# Mutating a nanobody against a GntR family regulator

The target is a GntR family transcriptional regulator from an unclassified Prevotella, and the sequence may represent just one domain.

Target sequence: MEFSVNKPIFKQIVDWCLGRIVAGEWQQGQKLPSARELSVEMAVNLHTILKAYEILERNEIIYSRRGMGFFVADNAAGLADNYLRREFFDNELADTFGRLASMGIGPDELSQAYREYLERK

Starting nanobody: QVQLVESGGGLVQPGGSLRLSCVASGFTSSFYLMNWFRQAPGKEREFVAGVQSYRDKTYYADSVKGRFTVSRDDAKNTVYLQMNSLKPEDTGVYYCKRYGTIGSEDLWGQGTQVTVSS

Predicted starting complex, target first:
């Protein structure tokens, strides 16, 4: 996995986990890699992995079982999708709206640009 | 004044059916995830079923898949849980929990008791 320098590593690990869950690659009840295994595989400090897992657990997306590790929660896909939307609207979109306003880009111009993007996909 | 109120619980024989309702009031956003949870005496609260308003997508715990159906009626601001082929292990207090997507606060309902007993 390749990390961006513009974003905290633990947030990138959270996003990576959420992506696996939303895509159905990690299914409910499935065991996650241990924090130690992931630390070795990604060459990332163990504490950083545990911080990412703590965020996922606090948001009920994963759960832990003593001595057995971390597991995908039963409604993790719904919760992960909701988390990603909330993060986007509260942070990225808010920042983007500020930039759009300063550039004089109104809702109609924005809507047209987005429709054109969707047609090219 | 935002509120979630569950209803429809009761006593039913194994193999019977119940429909639970979760009525939401005071919310201004139509974008949400609504989950049903249940808690049996001496056990941890567990996920049962959920529905997203913005994708109209549903989710089920393995233990209820095929027997329970979650649905929405936006005109009544209500989410339903249709429970069929009920078993004693379905006994517990059923709660709805709403997760908003914009300006979000999570909110629990008060719970409704479901008892399945022969």
């Amino acid at each position: 996995m390749e990390f961006s320098v513009n974003k905290p590593i633990f947030k990138q690990i959270v996003d990576w986990c959420l992506g696996r869950i939303v895509a159905g690659e990690w299914q409910q009840g499935q065991k996650l890699p241990s924090a130690r295994e992931l630390s070795v595989e990604m060459a990332v400090n163990l504490h950083t992995i545990l911080k990412a897992y703590e965020i996922l657990e606090r948001n009920e997306i994963i759960y832990s079982r003593r001595g057995m590790g971390f597991f995908v929660a039963d409604n993790a896909a719904g919760l992960a999708d909701n988390y990603l939307r909330r993060e986007f609207f509260d942070n990225e979109l808010a920042d983007t709206f500020g930039r759009l306003a300063s550039m004089g880009i109104g809702p109609d111009e924005l809507s047209q640009a987005y429709r054109e993007y969707l047609e090219r996909k | 004044q935002v509120q979630l109120v569950e209803s429809g619980g009761g006593l039913v024989q194994p193999g019977g059916s119940l429909r639970l309702s979760c009525v939401a009031s005071g919310f201004t956003s139509s974008f949400y995830l609504m989950n049903w949870f249940r808690q049996a005496p001496g056990k941890e609260r567990e996920f049962v079923a959920g529905v997203q308003s913005y994708r109209d997508k549903t989710y089920y715990a393995d233990s209820v898949k095929g027997r329970f159906t979650v649905s929405r009626d936006d005109a009544k601001n209500t989410v339903y849980l249709q429970m069929n082929s009920l078993k004693p292990e379905d006994t517990g207090v059923y709660y709805c929990k709403r997760y908003g997507t914009i300006g979000s606060e999570d909110l629990w309902g008060q719970g409704t008791q479901v008892t399945v007993s022969s």

The site is mostly helical. It includes small and hydrophobic target residues (A77, G78, L79, F89), polar and charged ones (D81, N82, R85, R86), and the loop residues Q28, D74 and N75.

All structures and binding outcomes described here come from computational prediction, not measurement. Numbering is sequential along each chain and follows no antibody scheme. Each trial mutates the best nanobody so far, called the parent sequence, and is compared with it.

## Trial 1: Y59I/S104G

Binder Y59, in CDR2, lies against target N75, A77 and G78, while S104 in CDR3 grazes target R86. The variant is predicted to bind far more weakly. No reliable binding geometry emerges, so contacts cannot explain the loss.

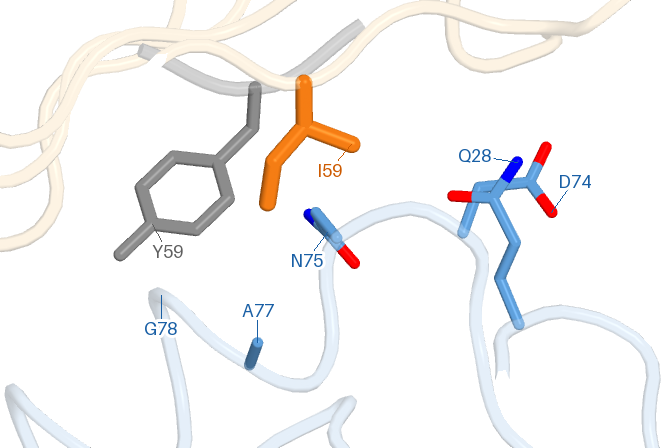
Y59I with target Q28, D74, N75, A77 and G78; close-ups show old side chains in gray, new ones in orange and target residues in blue. In every panel, a dashed line is a polar contact in that particular model; the text counts only contacts that most of the models share.

## Trial 2: G100E/I102F

In CDR3, the G100 backbone hydrogen-bonds to target R86, and I102 rests on target F89. The pair is predicted to be neutral and is not retained. Both contacts persist, suggesting that the larger side chains add little here.

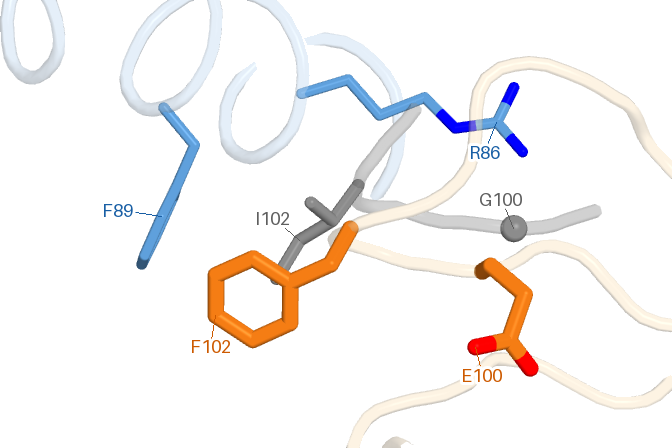
G100E/I102F with target R86 and F89.

## Trial 3: Y99D/D106G

Y99 in CDR3 contacts target L79, and binder D106 forms a salt bridge with target R86. The modelled interface deteriorates. The nanobody shifts, losing that bridge and its CDR2 bonds to target D81. Binder D99 still meets L79 but lies near target E60, where like charges probably repel.

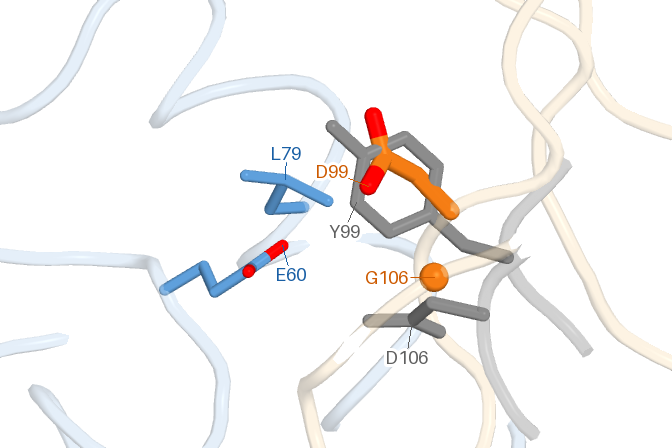
Y99D/D106G with target E60 and L79, the old binder superimposed on the new pose.

## Trial 4: L33R/Y54A

L33 in CDR1 covers target G78, L79 and N82. Y54 in CDR2 hydrogen-bonds to target D81 and leans on R85. The mutations are predicted to be strongly deleterious. The model finds no convincing pose; burying a charge and removing an aromatic ring are both plausible causes.

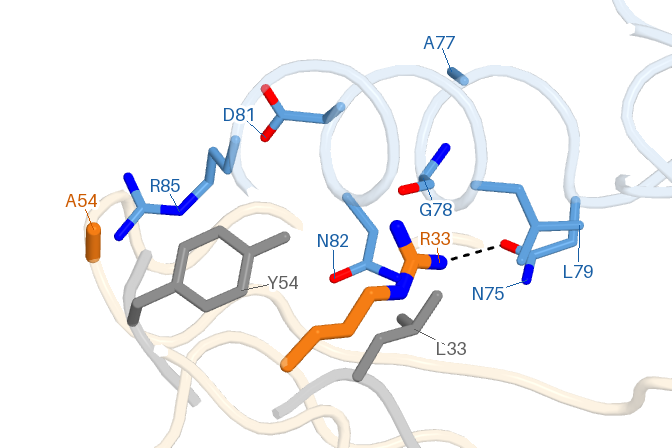
L33R/Y54A with target G78, L79, D81, N82 and R85.

## Trial 5: F31L/Y59F

F31 in CDR1 only brushes target R85, whereas binder Y59 sits against target N75, A77 and G78. The pair is predicted to impair binding. The same contacts remain, leaving the decline unexplained.

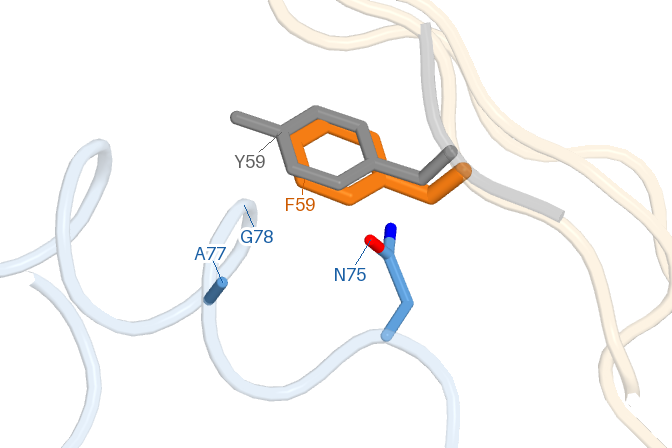
Y59F with target N75, A77 and G78.

## Trial 6: Q52N/S53T

In CDR2, Q52 hydrogen-bonds to target D81, and S53 has no consistent partner. This variant is predicted to bind more tightly and becomes the parent sequence.

N52 scarcely reaches D81, and T53 remains unengaged. However, binder Y54 trades its hydrogen bond to D81 for one to the target N82 backbone, and the binder Y60 backbone bonds to target Q28. The benefit may therefore be indirect, arising from how the loop settles.

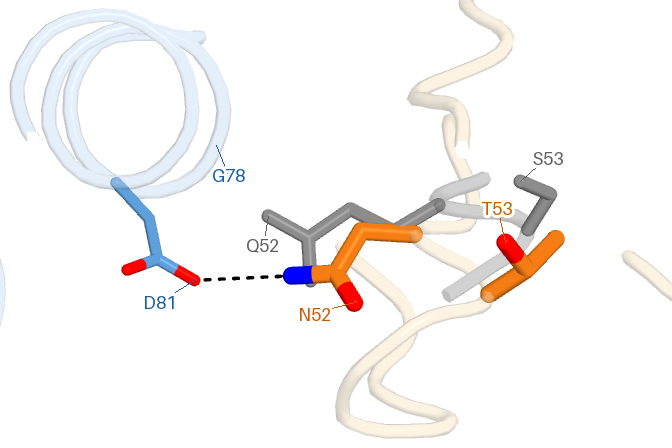
Q52N/S53T with target G78 and D81.

## Trial 7: Y99F/D106S

Binder Y99 touches target L79, and binder D106 pairs with target R86. The modelled interface deteriorates sharply. In a shifted pose, F99 meets target E60 and L79, S106 bonds to E60, and binder R55 loses its salt bridge to target D81. Both trials replacing D106 move the nanobody, suggesting an anchoring role, although both also replace Y99.

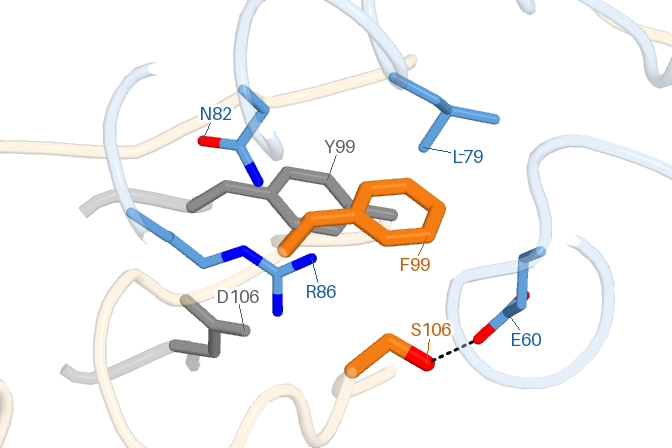
Y99F/D106S with target E60, L79, N82 and R86.

## Trial 8: Y54T/Y59F

Binder Y54 now lies across target D81 and R85 and bonds to the N82 backbone; binder Y59 covers target A77 and G78. Much weaker binding is predicted. F59 preserves its packing, but T54 hardly reaches R85, making the shortened side chain the likelier cause.

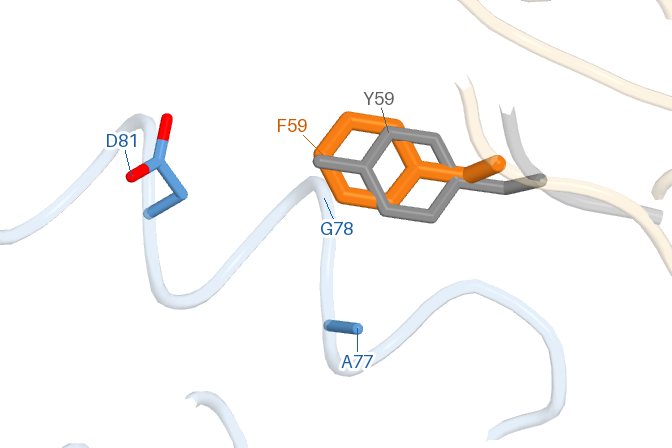
Y59F with target A77, G78 and D81.

## Trial 9: N35L/T101D

N35 in CDR1 lightly touches target N75 and L79, and T101 in CDR3 skims target R86, F89 and D90. The pair is predicted to be deleterious. L35 packs more closely against N75 and L79, while D101 only grazes R86. Partly burying a carboxylate without a salt bridge may outweigh the added packing.

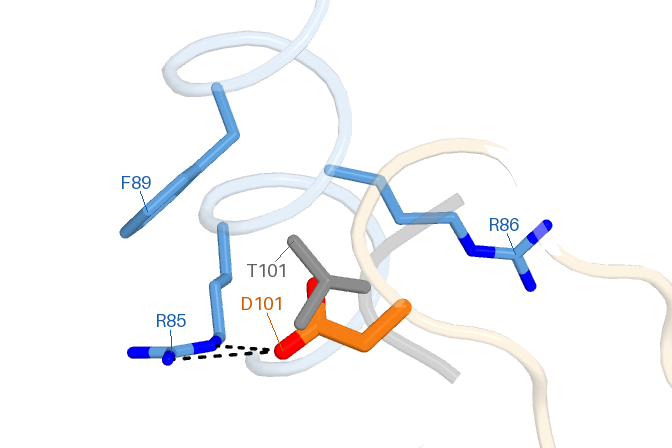
T101D with target R85, R86 and F89.

## Trial 10: L33Y/Y59L

Binder L33 contacts target G78 and L79, and binder Y59 contacts target A77 and G78. The mutations are predicted to impair binding severely. With no dependable pose, the structural cause remains unknown.

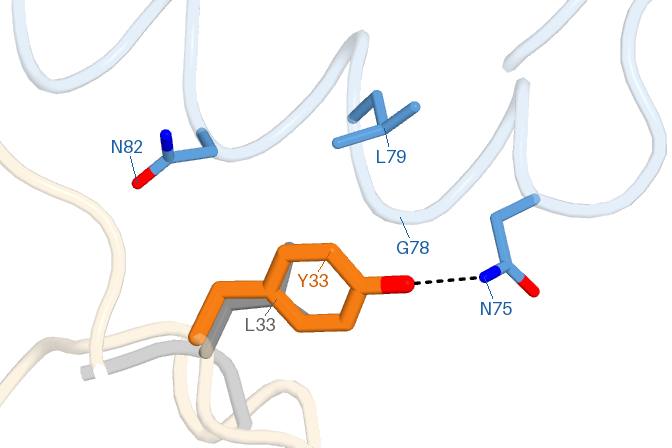
L33Y with target N75, G78, L79 and N82.

## Trial 11: F31I/Y54S

Binder F31 skims target R85, while binder Y54 engages target D81, N82 and R85. The variant is predicted to bind much more weakly. I31 packs against R85 and S54 hydrogen-bonds to D81, but these contacts apparently cannot replace the reach and broad surface of tyrosine.

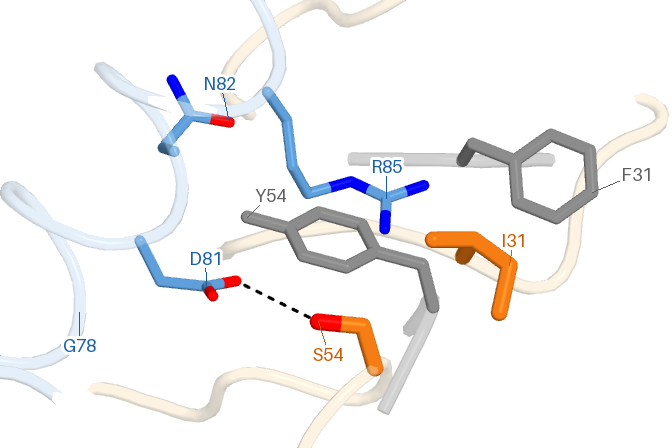
F31I/Y54S with target G78, D81, N82 and R85.

## Trial 12: F31H/N35R

Both binder residues make marginal contacts, F31 with target R85 and N35 with target N75 and L79. The modelled interface deteriorates greatly. H31 stays peripheral and R35 presses against N75 and L79, while binder Y54 and Y60 lose their hydrogen bonds to the target. The bulky arginine may disturb how the nanobody sits.

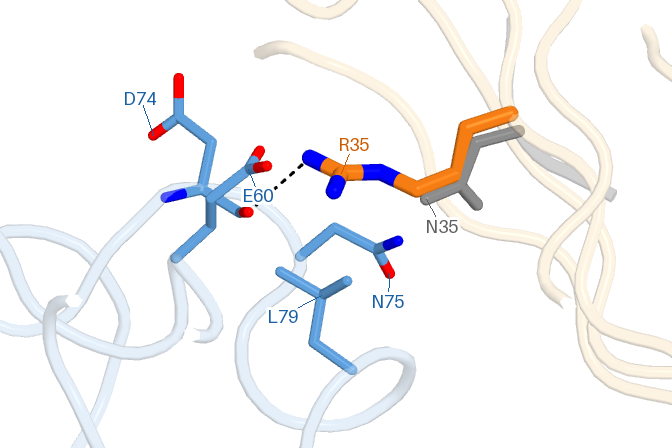
N35R with target E60, D74, N75 and L79.

## Trial 13: N52I/Y59L

Binder N52 has only a glancing contact with target D81, and binder Y59 rests on target A77 and G78. The pair is predicted to be beneficial and joins the parent sequence.

I52 packs against G78, L59 keeps A77, and binder Y54 regains its bond to D81, although binder D62 approaches the like-charged target D74. Glycine leaves a helix surface open to hydrophobic packing. Isoleucine may take over this role from Y59, which could explain why Y59L fares differently here than in trial 10.

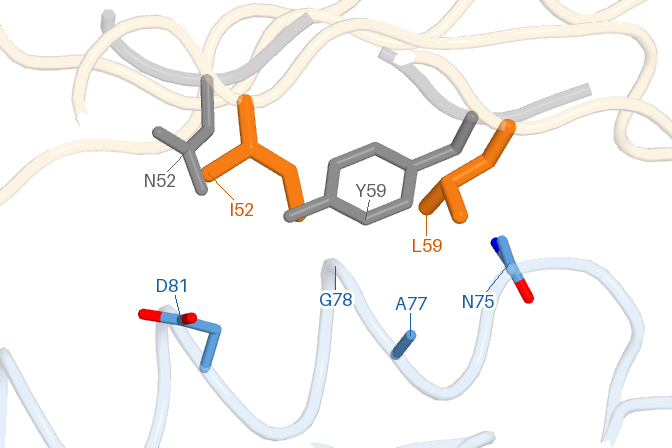
N52I/Y59L with target N75, A77, G78 and D81.

## Trial 14: L33Y/I102F

Binder L33 lies on target G78 and L79, and binder I102 on target F89. The modelled interface improves, and both mutations are carried forward.

Y33 keeps the leucine's contacts, adds target N82 and hydrogen-bonds to the target N75 backbone. F102 spans target F89, A94 and F97, a hydrophobic patch suited to an aromatic ring. These gains seem to outweigh the loss of the bond between binder Y54 and target D81. Both mutations appeared earlier in pairs that brought no gain, so their value probably depends on the surrounding sequence.

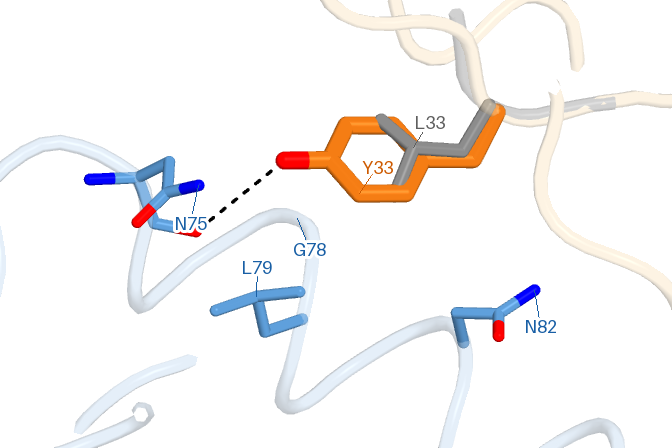
L33Y with target N75, G78, L79 and N82.

## Trial 15: N35M/T101V

Binder N35 just reaches target N75, and binder T101 brushes target N82 and D90. Binding is predicted to be far weaker. M35 makes little contact, while V101 packs against target R85 and F89. Binder Y33 and F102 lose target N82 and A94, respectively, so the new packing may displace more useful contacts.

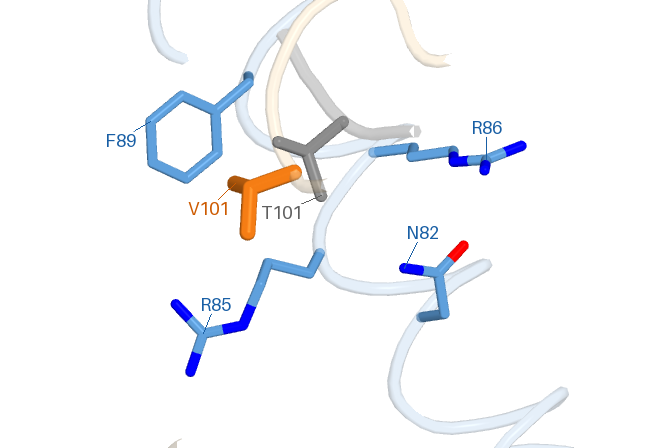
T101V with target N82, R85, R86 and F89.

## Trial 16: Y33L/T101V

Binder Y33 bonds to the target N75 backbone and covers G78, L79 and N82; binder T101 is peripheral. The pair is predicted to impair binding. V101 contacts target F89 and makes a backbone bond to target R86, but L33 retains only G78 and L79, and binder F102 leaves target A94 and F97. The losses probably dominate.

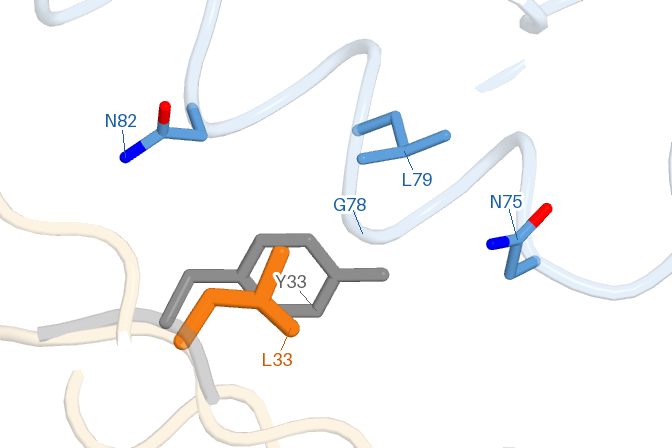
Y33L with target N75, G78, L79 and N82.

## Trial 17: F31D/G100L

Binder F31 grazes target R85, and the binder G100 backbone bonds to target R86. The change is predicted to be neutral, so the parent sequence stands. D31 has no lasting contact, and L100 preserves the backbone bond, which seems indifferent to the side chain. New packing by binder T101 on target R85 and F89 may offset binder F102 losing target A94 and F97.

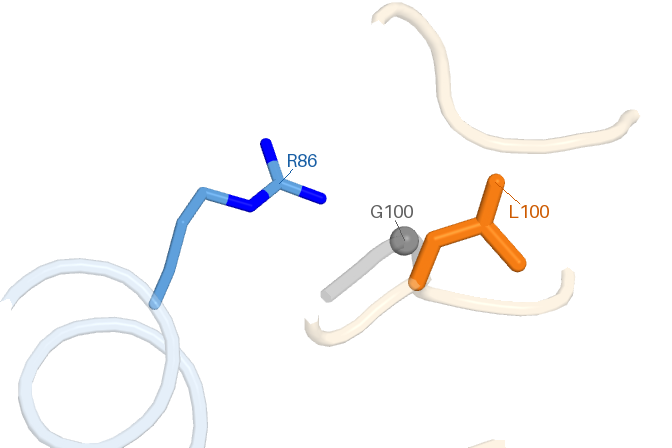
G100L with target R86.

## Trial 18: Y33L/Y99F

Both binder tyrosines touch target L79, and Y33 also engages target N75, G78 and N82. The variant is predicted to bind more weakly. L33 preserves the packing and F99 adds N82, but the hydrogen bond to the N75 backbone disappears. As in trial 16, this points to the Y33 hydroxyl, though neither trial isolates it.

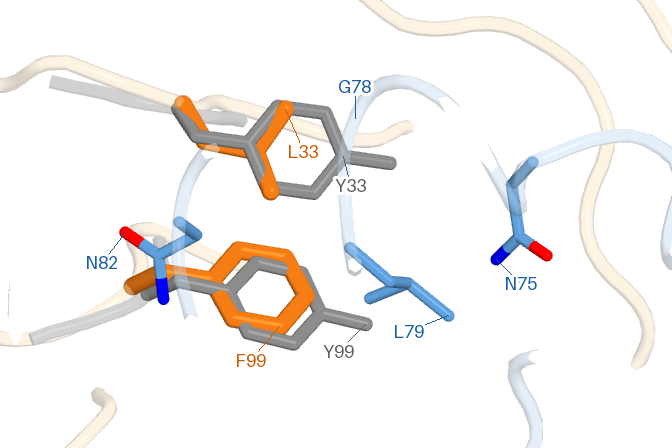
Y33L/Y99F with target N75, G78, L79 and N82.

## Trial 19: F31V/G103N

Binder F31 and CDR3 residue G103 lightly touch target R85 and D90, respectively. The modelled interface deteriorates. Neither replacement holds a contact, and binder Y33 and F102 again lose target N82 and A94. Glycine may permit a loop shape that positions F102.

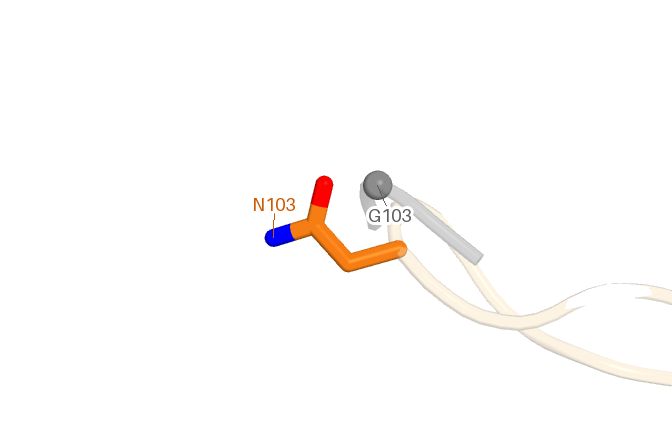
G103N, with no target residue near enough to draw.

## The resulting design

The best design comes from trial 14. It carries L33Y/Q52I/S53T/Y59L/I102F, has a confidently modelled interface, and is predicted to bind far more tightly than the starting nanobody.

Final sequence: QVQLVESGGGLVQPGGSLRLSCVASGFTSSFYYMNWFRQAPGKEREFVAGVITYRDKTLYADSVKGRFTVSRDDAKNTVYLQMNSLKPEDTGVYYCKRYGTFGSEDLWGQGTQVTVSS

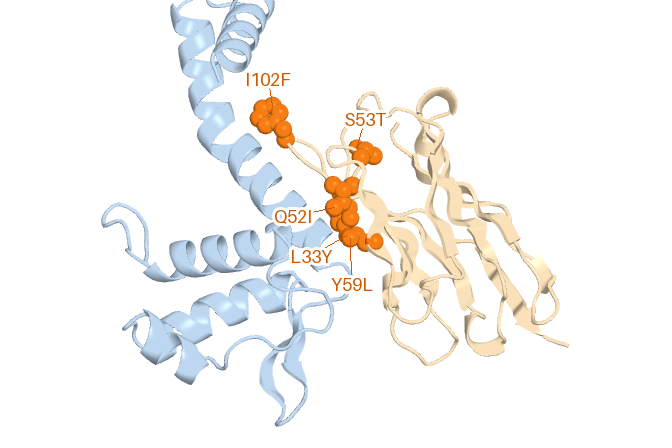
The final complex, with the target in pale blue, the binder in pale orange and side chains differing from the start as orange spheres.

## What this target wants from a binder

The predictions favor hydrophobic cover over target G78 and L79, supplied by binder Y33, I52 and Y99, with Y33 also bonding to the target N75 backbone. Binder F47 and L59 rest against the same target loop, although L59 is favored only in designs containing I52. In this setting, an aromatic ring at binder position 102 suits target F89, A94 and F97.

Complementary charges accompany this packing: binder R55 pairs with target D81, and binder D106 with target R86. Binder Y54 lays its ring across target D81 and R85. The backbones of binder G100 and S104 also bond to R86, while binder Y60 and D62 hold target Q28.

The predictions disfavor variants with small residues at binder position 54, arginine at 33, larger residues at 35, aspartate or valine at 101, or joint replacement of Y99 and D106. Because the mutations come in pairs, these preferences are best applied to combinations of residues, with added contacts favored when they preserve the main anchors.